Substitutions in a nanobody designed against ComEA

The target was a ComEA family DNA-binding protein from the Pseudomonas aeruginosa group, possibly a single domain of it: FMERIPTAEVVNINTADEATLVRGLNGVGEVKAKAIVEYRTAHGPFVSLDQLLEVKGVGPALLEKNRERIAIE

The starting nanobody, numbered sequentially rather than by an antibody scheme, was: QVQLQESGGGLVQAGGSLRLSCAVSGSVFEINSMDWYRQAPGKQRELVASLSRRGRTYYADSVKGRFTITRDNAKNTVYLQMNSLKPEDTAVYYCHADVKSPNTRPSRSSYWGQGTQVTVSS

Predicted starting complex, target first:
């Protein structure tokens, strides 16, 4: 149960703006949200959730606690 | 549920090639992306390549231009073609699947293979 998230709270990592990222992802504030947007702007859309590990400030723990909150396509 | 089994690892000389296979079984339609990771002794596991459901690919800078990830849907198998291998590519390579199942709990899961050893000699 502890990782259960309502479907309506899913954030598209490739289209969400910084404000949506901050509101939708646990442990993602303005600095990390900006880093996510800057990364996808420079490198193109994320292909997999695991590619988030390439973003400065995003580690395995942050990725795993948000995995159910993120959509790519 | 998804099961992953890697194969194709081995010992190869620098400059050589190998093709890794990841056989996928179970609920393959729930897979959002397939990834290859690798882990050398004493190092953190690192993402090497990714393939999305729609066929988009990602490669780490260290392997870009040398490695190619592909999929054979008829065989439910994902491949990593590794060319121009270097000693620095020596690692256990893991296949990984990101699976989203809206009717199960947890609704999103990581699945890992057991790994296949790649050793590149100088």
């Amino acid at each position: 149960f502890m990782e259960r998230i309502p479907t309506a709270e899913v954030v598209n990592i490739n289209t969400a703006d910084e404000a949506t990222l901050v509101r939708g992802l646990n442990g993602v504030g303005e600095v990390k949200a900006k880093a996510i947007v800057e990364y996808r702007t420079a490198h193109g859309p994320f292909v997999s959730l695991d590619q988030l590990l390439e973003v400065k400030g995003v580690g395995p723990a942050l990725l795993e606690k948000n995995r159910e909150r993120i959509a790519i396509e | 549920q998804v099961q992953l089994q890697e194969s194709g690892g081995g010992l190869v000389q620098a400059g050589g090639s190998l093709r890794l296979s990841c056989a996928v079984s179970g609920s393959v339609f729930e897979i959002n992306s397939m990834d290859w990771y690798r882990q050398a002794p004493g190092k953190q596991r690192e993402l090497v390549a990714s393939l999305s459901r729609r066929g988009r690919t990602y490669y780490a800078d260290s392997v870009k231009g040398r490695f190619t990830i592909t999929r054979d849907n008829a065989k439910n198998t994902v491949y990593l073609q590794m060319n121009s291998l270097k000693p620095e590519d020596t690692a256990v390579y893991y296949c990984h699947a990101d699976v989203k199942s809206p009717n199960t709990r947890p609704s999103r899961s990581s699945y890992w293979g057991q790994g296949t050893q790649v050793t590149v000699s100088s």

Every structure and outcome described here was computed, and no binding was measured.

The first trial made S50D in the nanobody's CDR2, where Ser50 formed a hydrogen bond with the target's Ser48. The calculation strongly disfavored it. The variant had no reliable binding pose, so its contacts could not be read. Aspartate probably brought too much bulk, or an unwelcome negative charge, to a site suited to a small hydroxyl.

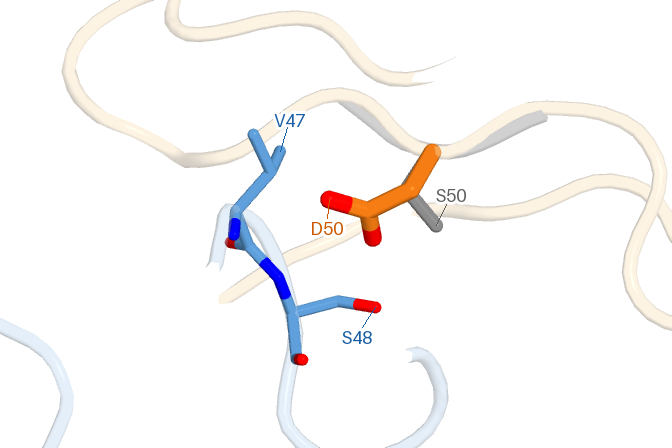
S50D is overlaid on the earlier pose near target Val47 and Ser48, with the old side chain gray, the new one orange and target residues blue. Only one of the repeated predictions is pictured each time, with dashes for its possible hydrogen bonds; the text follows the consensus of the predictions, so the two can differ.

Y58N replaced a CDR2 tyrosine that lay against the target's Val47, Gln51 and Glu54. The modelled interface deteriorated sharply, and the nanobody could not be placed with confidence. Asparagine is probably too short and polar to cover the surface that the ring had spanned.

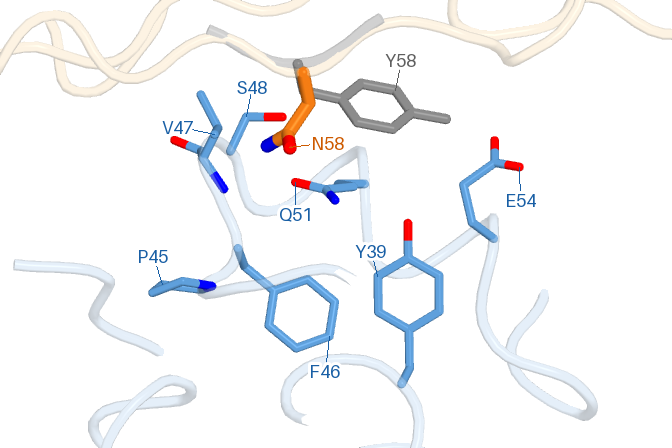
Y58N is overlaid on the earlier pose near target Val47, Gln51 and Glu54.

D35P came next, in CDR1. Asp35 hydrogen-bonded to the target's Ser48 and rested against the target's Asp50, despite their like charges. This substitution was heavily disfavored and left no dependable pose. Proline cannot make that side-chain hydrogen bond, and it may also have distorted the nanobody's backbone.

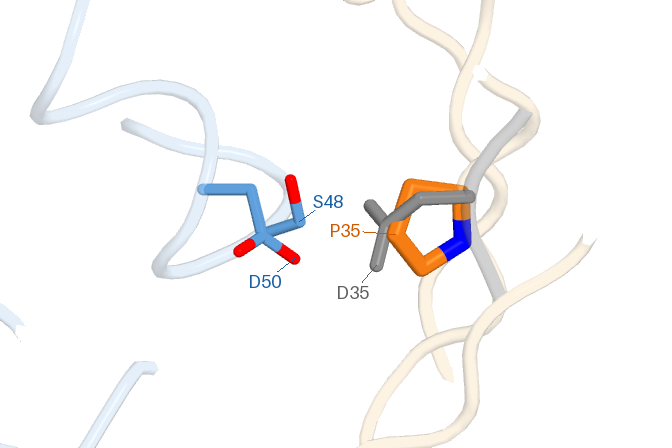
D35P is shown with target Ser48 and Asp50.

Y58E put a glutamate in place of the ring touching the target's Val47, Gln51 and Glu54. The variant fell far behind the starting design, with no trustworthy complex. As with asparagine, losing the broad aromatic face was the likely cause, perhaps compounded here by repulsion from Glu54.

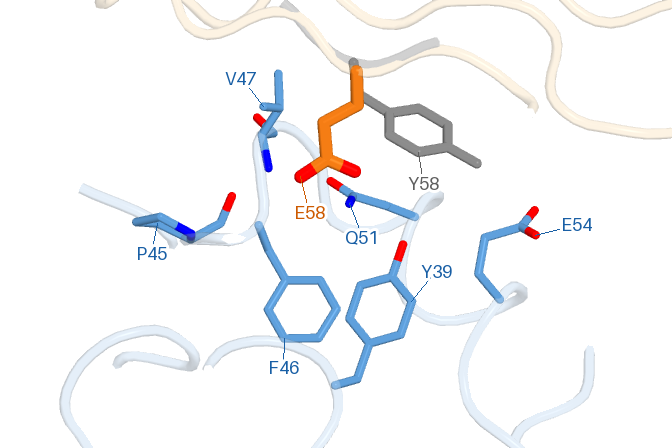
Y58E is overlaid on the earlier pose near target Val47, Gln51 and Glu54.

D35R reversed the charge of the nanobody residue that touched the target's Ser48 and Asp50. The calculation disfavored it by a wide margin and settled on no convincing pose. Opposite charges attract, but only usefully if the side chain fits. Together with the proline result, this suggested that a short polar residue mattered more here than relieving the like-charge contact.

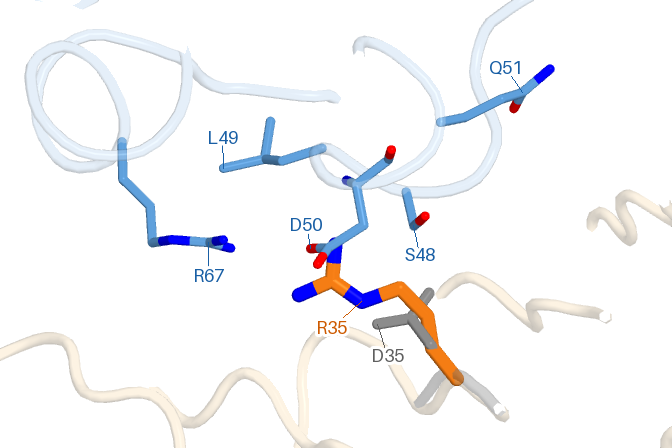
D35R is overlaid on the earlier pose near target Ser48, Leu49 and Asp50.

S33T added one methyl group to a CDR1 serine that rested on the target's Ser48. The modelled interface deteriorated severely, leaving the pose uncertain. Threonine keeps the hydroxyl but branches close to the backbone, so crowding or a shift in the loop was a plausible explanation.

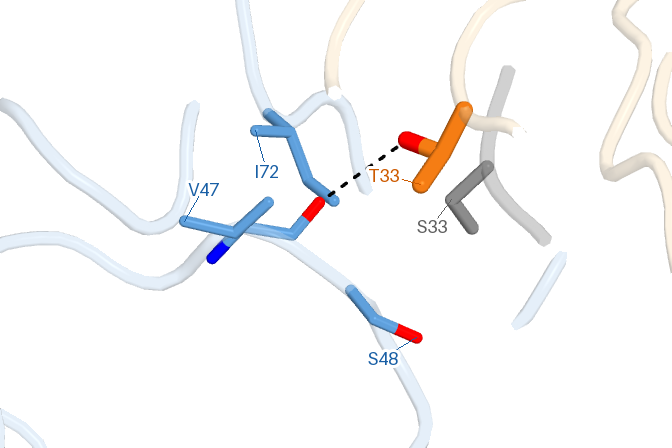
S33T is shown with target Val47, Ser48 and Ile72.

S52N altered a CDR2 serine lying against the target's Val47. The calculation favored it, and the variant became the best design so far. Asn52 kept that contact and added a hydrogen bond to the backbone of Val47, probably because its amide reached farther than the hydroxyl. Elsewhere, the nanobody's Tyr58 gained a hydrogen bond to the target's Glu54, while its Arg56 lost a hydrogen bond to the target's Phe46 backbone and a salt bridge with Glu73. The gains apparently outweighed those losses.

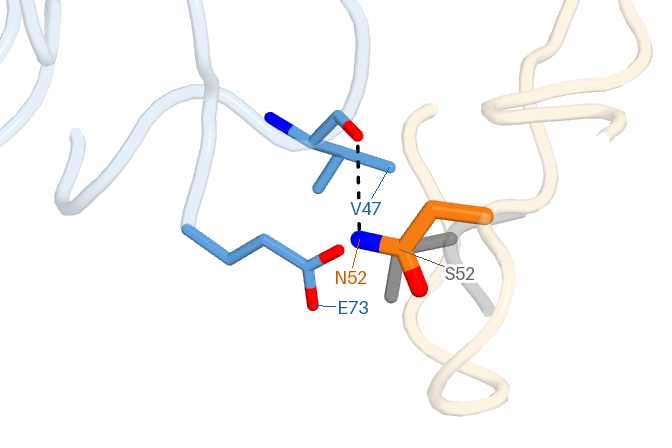
S52N is shown with target Val47 and Glu73.

On the design now carrying Asn52, S33Y replaced the serine beside the target's Ser48. It was strongly disfavored, and no credible pose emerged. Like the threonine result, this pointed to little spare room at position 33.

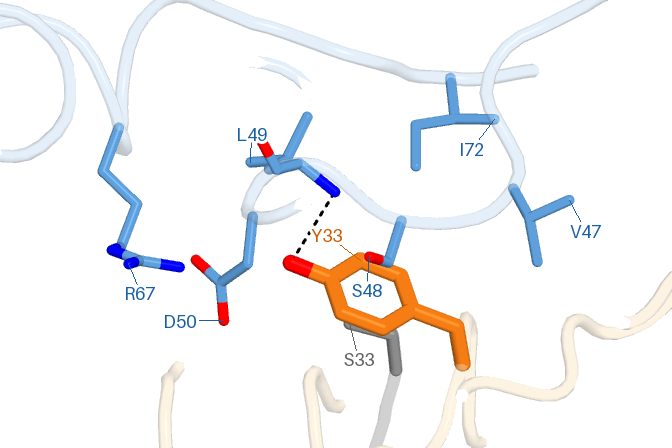
S33Y is shown with target residues including Val47, Ser48 and Leu49.

N52D exchanged the amide bonded to the target's Val47 backbone for a carboxylate. The modelled interface deteriorated drastically, and the nanobody's placement became unreliable. The two side chains are almost the same size, so chemistry was the likelier cause. Charged aspartate cannot donate a hydrogen bond as asparagine can, and it is costly to bury beside valine.

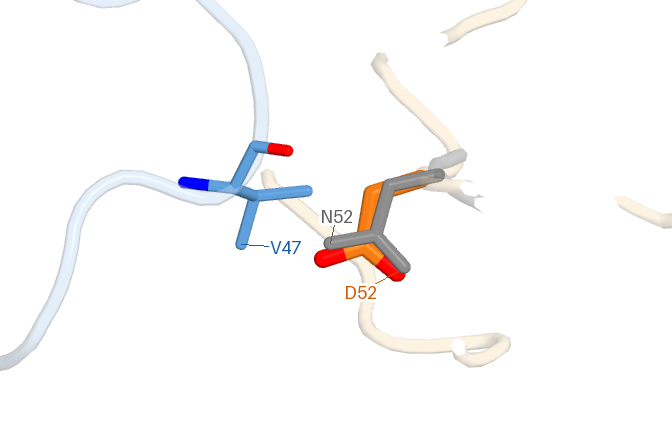
N52D is overlaid on the earlier pose beside target Val47.

R108Y moved to CDR3. Arg108 lay against the target's Leu49, Arg67 and Glu68 and hydrogen-bonded to the backbones of Arg67 and Ile70. The calculation disfavored the substitution, though less severely than those that had lost their pose. Tyr108 still touched Arg67 and Glu68, but both hydrogen bonds and the Leu49 contact were gone. Arginine's flexible chain and several donor groups probably suited these backbone carbonyls better than a rigid ring did.

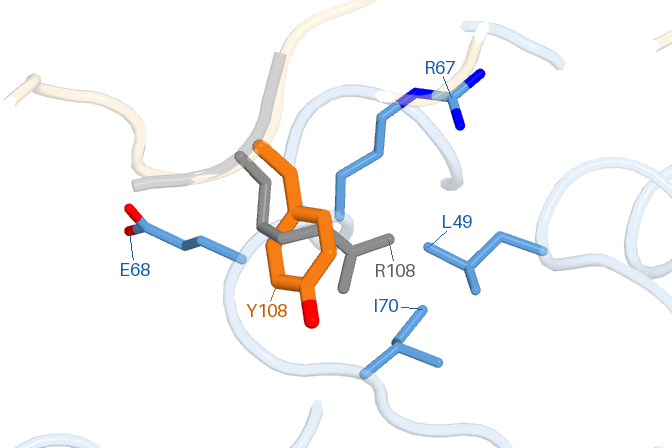
R108Y is shown with target Leu49, Arg67, Glu68 and Ile70.

V28I/Y58W combined two substitutions. Val28, in CDR1, had no steady contact with the target, while Tyr58 covered the target's Val47, Gln51 and Glu54 and hydrogen-bonded to the last of these. The modelled interface improved, and both were carried forward into the best design so far. Ile28 likewise made no lasting contact. Trp58 covered the same three residues without the hydrogen bond, and the nanobody's Ser107 lost a backbone hydrogen bond to the target's Glu68. A broader ring may have packed better, which would fit the results with asparagine and glutamate, but neither substitution was tested alone, so neither could take the credit.

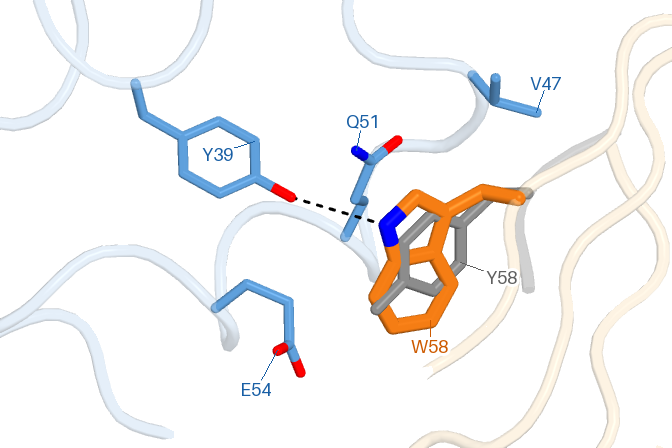
Y58W is shown with target Tyr39, Val47, Gln51 and Glu54.

S109E changed a CDR3 serine that only grazed the target's Arg67. The modelled interface was essentially unchanged, and the substitution was not kept. Glu109 also just brushed Arg67 and formed no salt bridge, suggesting that it was poorly placed to use the nearby charge.

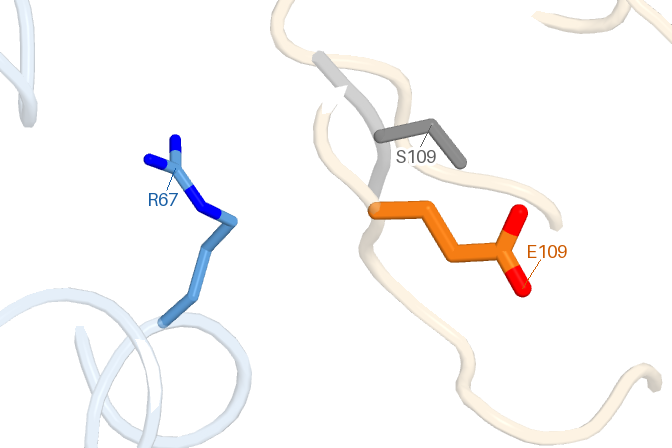
S109E is shown with target Arg67.

S33R replaced the CDR1 serine, which by then made only glancing contact with the target's Ser48. It was heavily disfavored by the calculation, with no well-defined pose. Threonine, tyrosine and arginine differ widely in chemistry but are all larger than serine, so size was the simplest shared explanation.

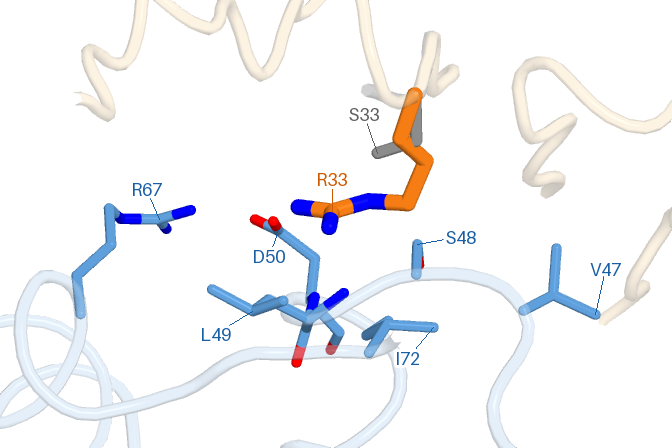
S33R is overlaid on the earlier pose near target Ser48, Leu49 and Asp50.

N52E substituted the asparagine that touched the target's Val47 and bonded to its backbone. The modelled interface deteriorated greatly and no pose could be trusted. Glutamate, like aspartate, offers a negative charge and no donor group, and its extra length may have added crowding.

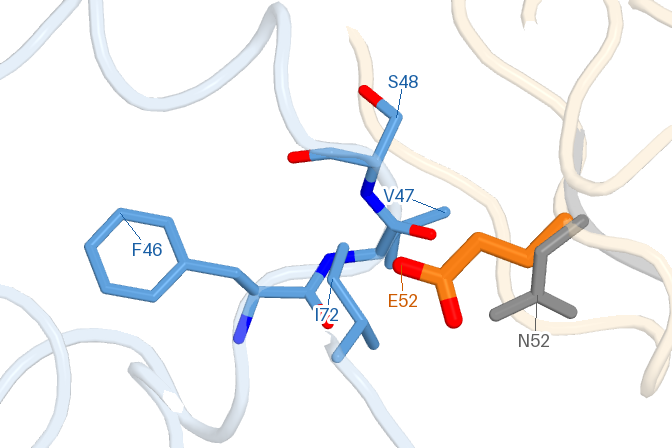
N52E is overlaid on the earlier pose near target Phe46, Val47 and Ser48.

K100T replaced a CDR3 lysine with no steady target contact. It was favored by the calculation and joined the best design so far. Thr100 made no steady contact either, and the only new feature was that the nanobody's Asp98 lay close to the target's like-charged Asp50. The contacts did not explain the improvement, although an effect on the loop's shape was possible.

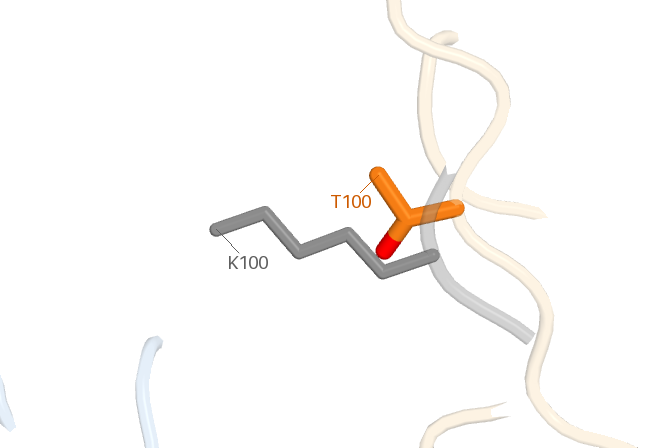
K100T is shown with no target residue close enough to draw.

N52W put tryptophan in place of the asparagine hydrogen-bonded to the target's Val47 backbone. The calculation strongly disfavored it, giving no reliable complex. The ring was probably too bulky. Taken together, the variants at position 52 suggested a site for a compact, neutral side chain able to donate a hydrogen bond.

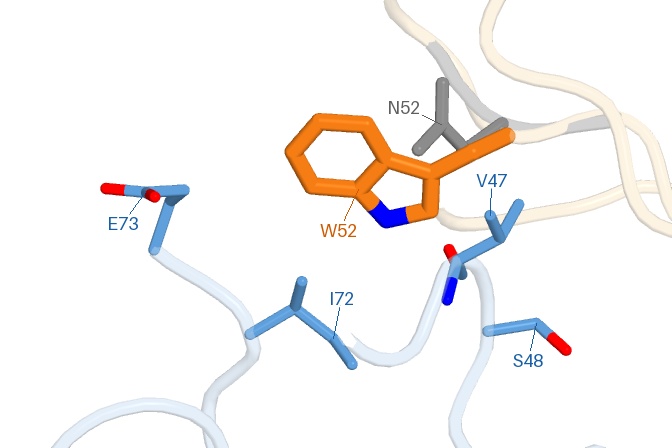
N52W is overlaid on the earlier pose near target Val47, Ser48, Ile72 and Glu73.

The best design overall carried V28I/S52N/Y58W/K100T. The calculation favored it far above the start and modelled its interface with confidence. Its sequence was: QVQLQESGGGLVQAGGSLRLSCAVSGSIFEINSMDWYRQAPGKQRELVASLNRRGRTWYADSVKGRFTITRDNAKNTVYLQMNSLKPEDTAVYYCHADVTSPNTRPSRSSYWGQGTQVTVSS

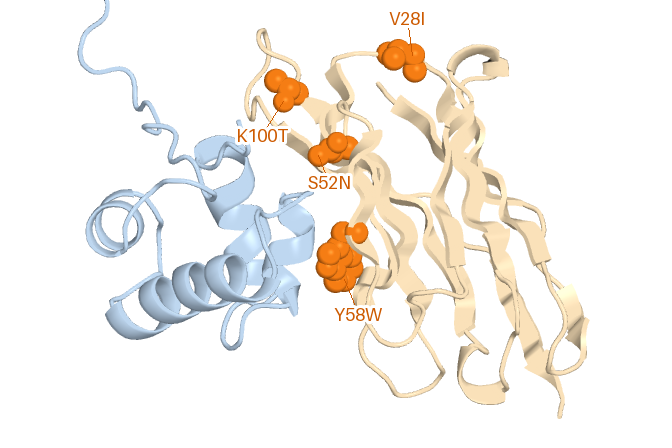
The final complex is shown with the target pale blue, the nanobody pale orange and the changed side chains as orange spheres.

Against this target, the predictions favored a close fit around its Val47 and Ser48. On the nanobody, that meant serine at 50 to bond with Ser48, asparagine at 52 to bond with the Val47 backbone, and a large aromatic residue at 58 across Val47, Gln51 and Glu54. Position 33 did best with serine, and position 35 with aspartate, even beside the target's Asp50. The framework residues Tyr37 and Leu47 also contacted that aspartate, but were never varied.

In CDR3, the predictions preferred arginine at 108, lying along the target's Leu49, Arg67 and Glu68 and bonding to the Ile70 backbone. Untested contacts supported it in the final model: the nanobody's Asp98 formed a salt bridge with the target's Arg67, its Ser110 bonded to Glu64 and Arg67, and its Ser107 backbone again bonded to Glu68. The choices to avoid, according to the predictions, were larger residues at 33, proline or arginine at 35, aspartate at 50, acidic or bulky residues at 52, polar replacements for the ring at 58, and tyrosine at 108.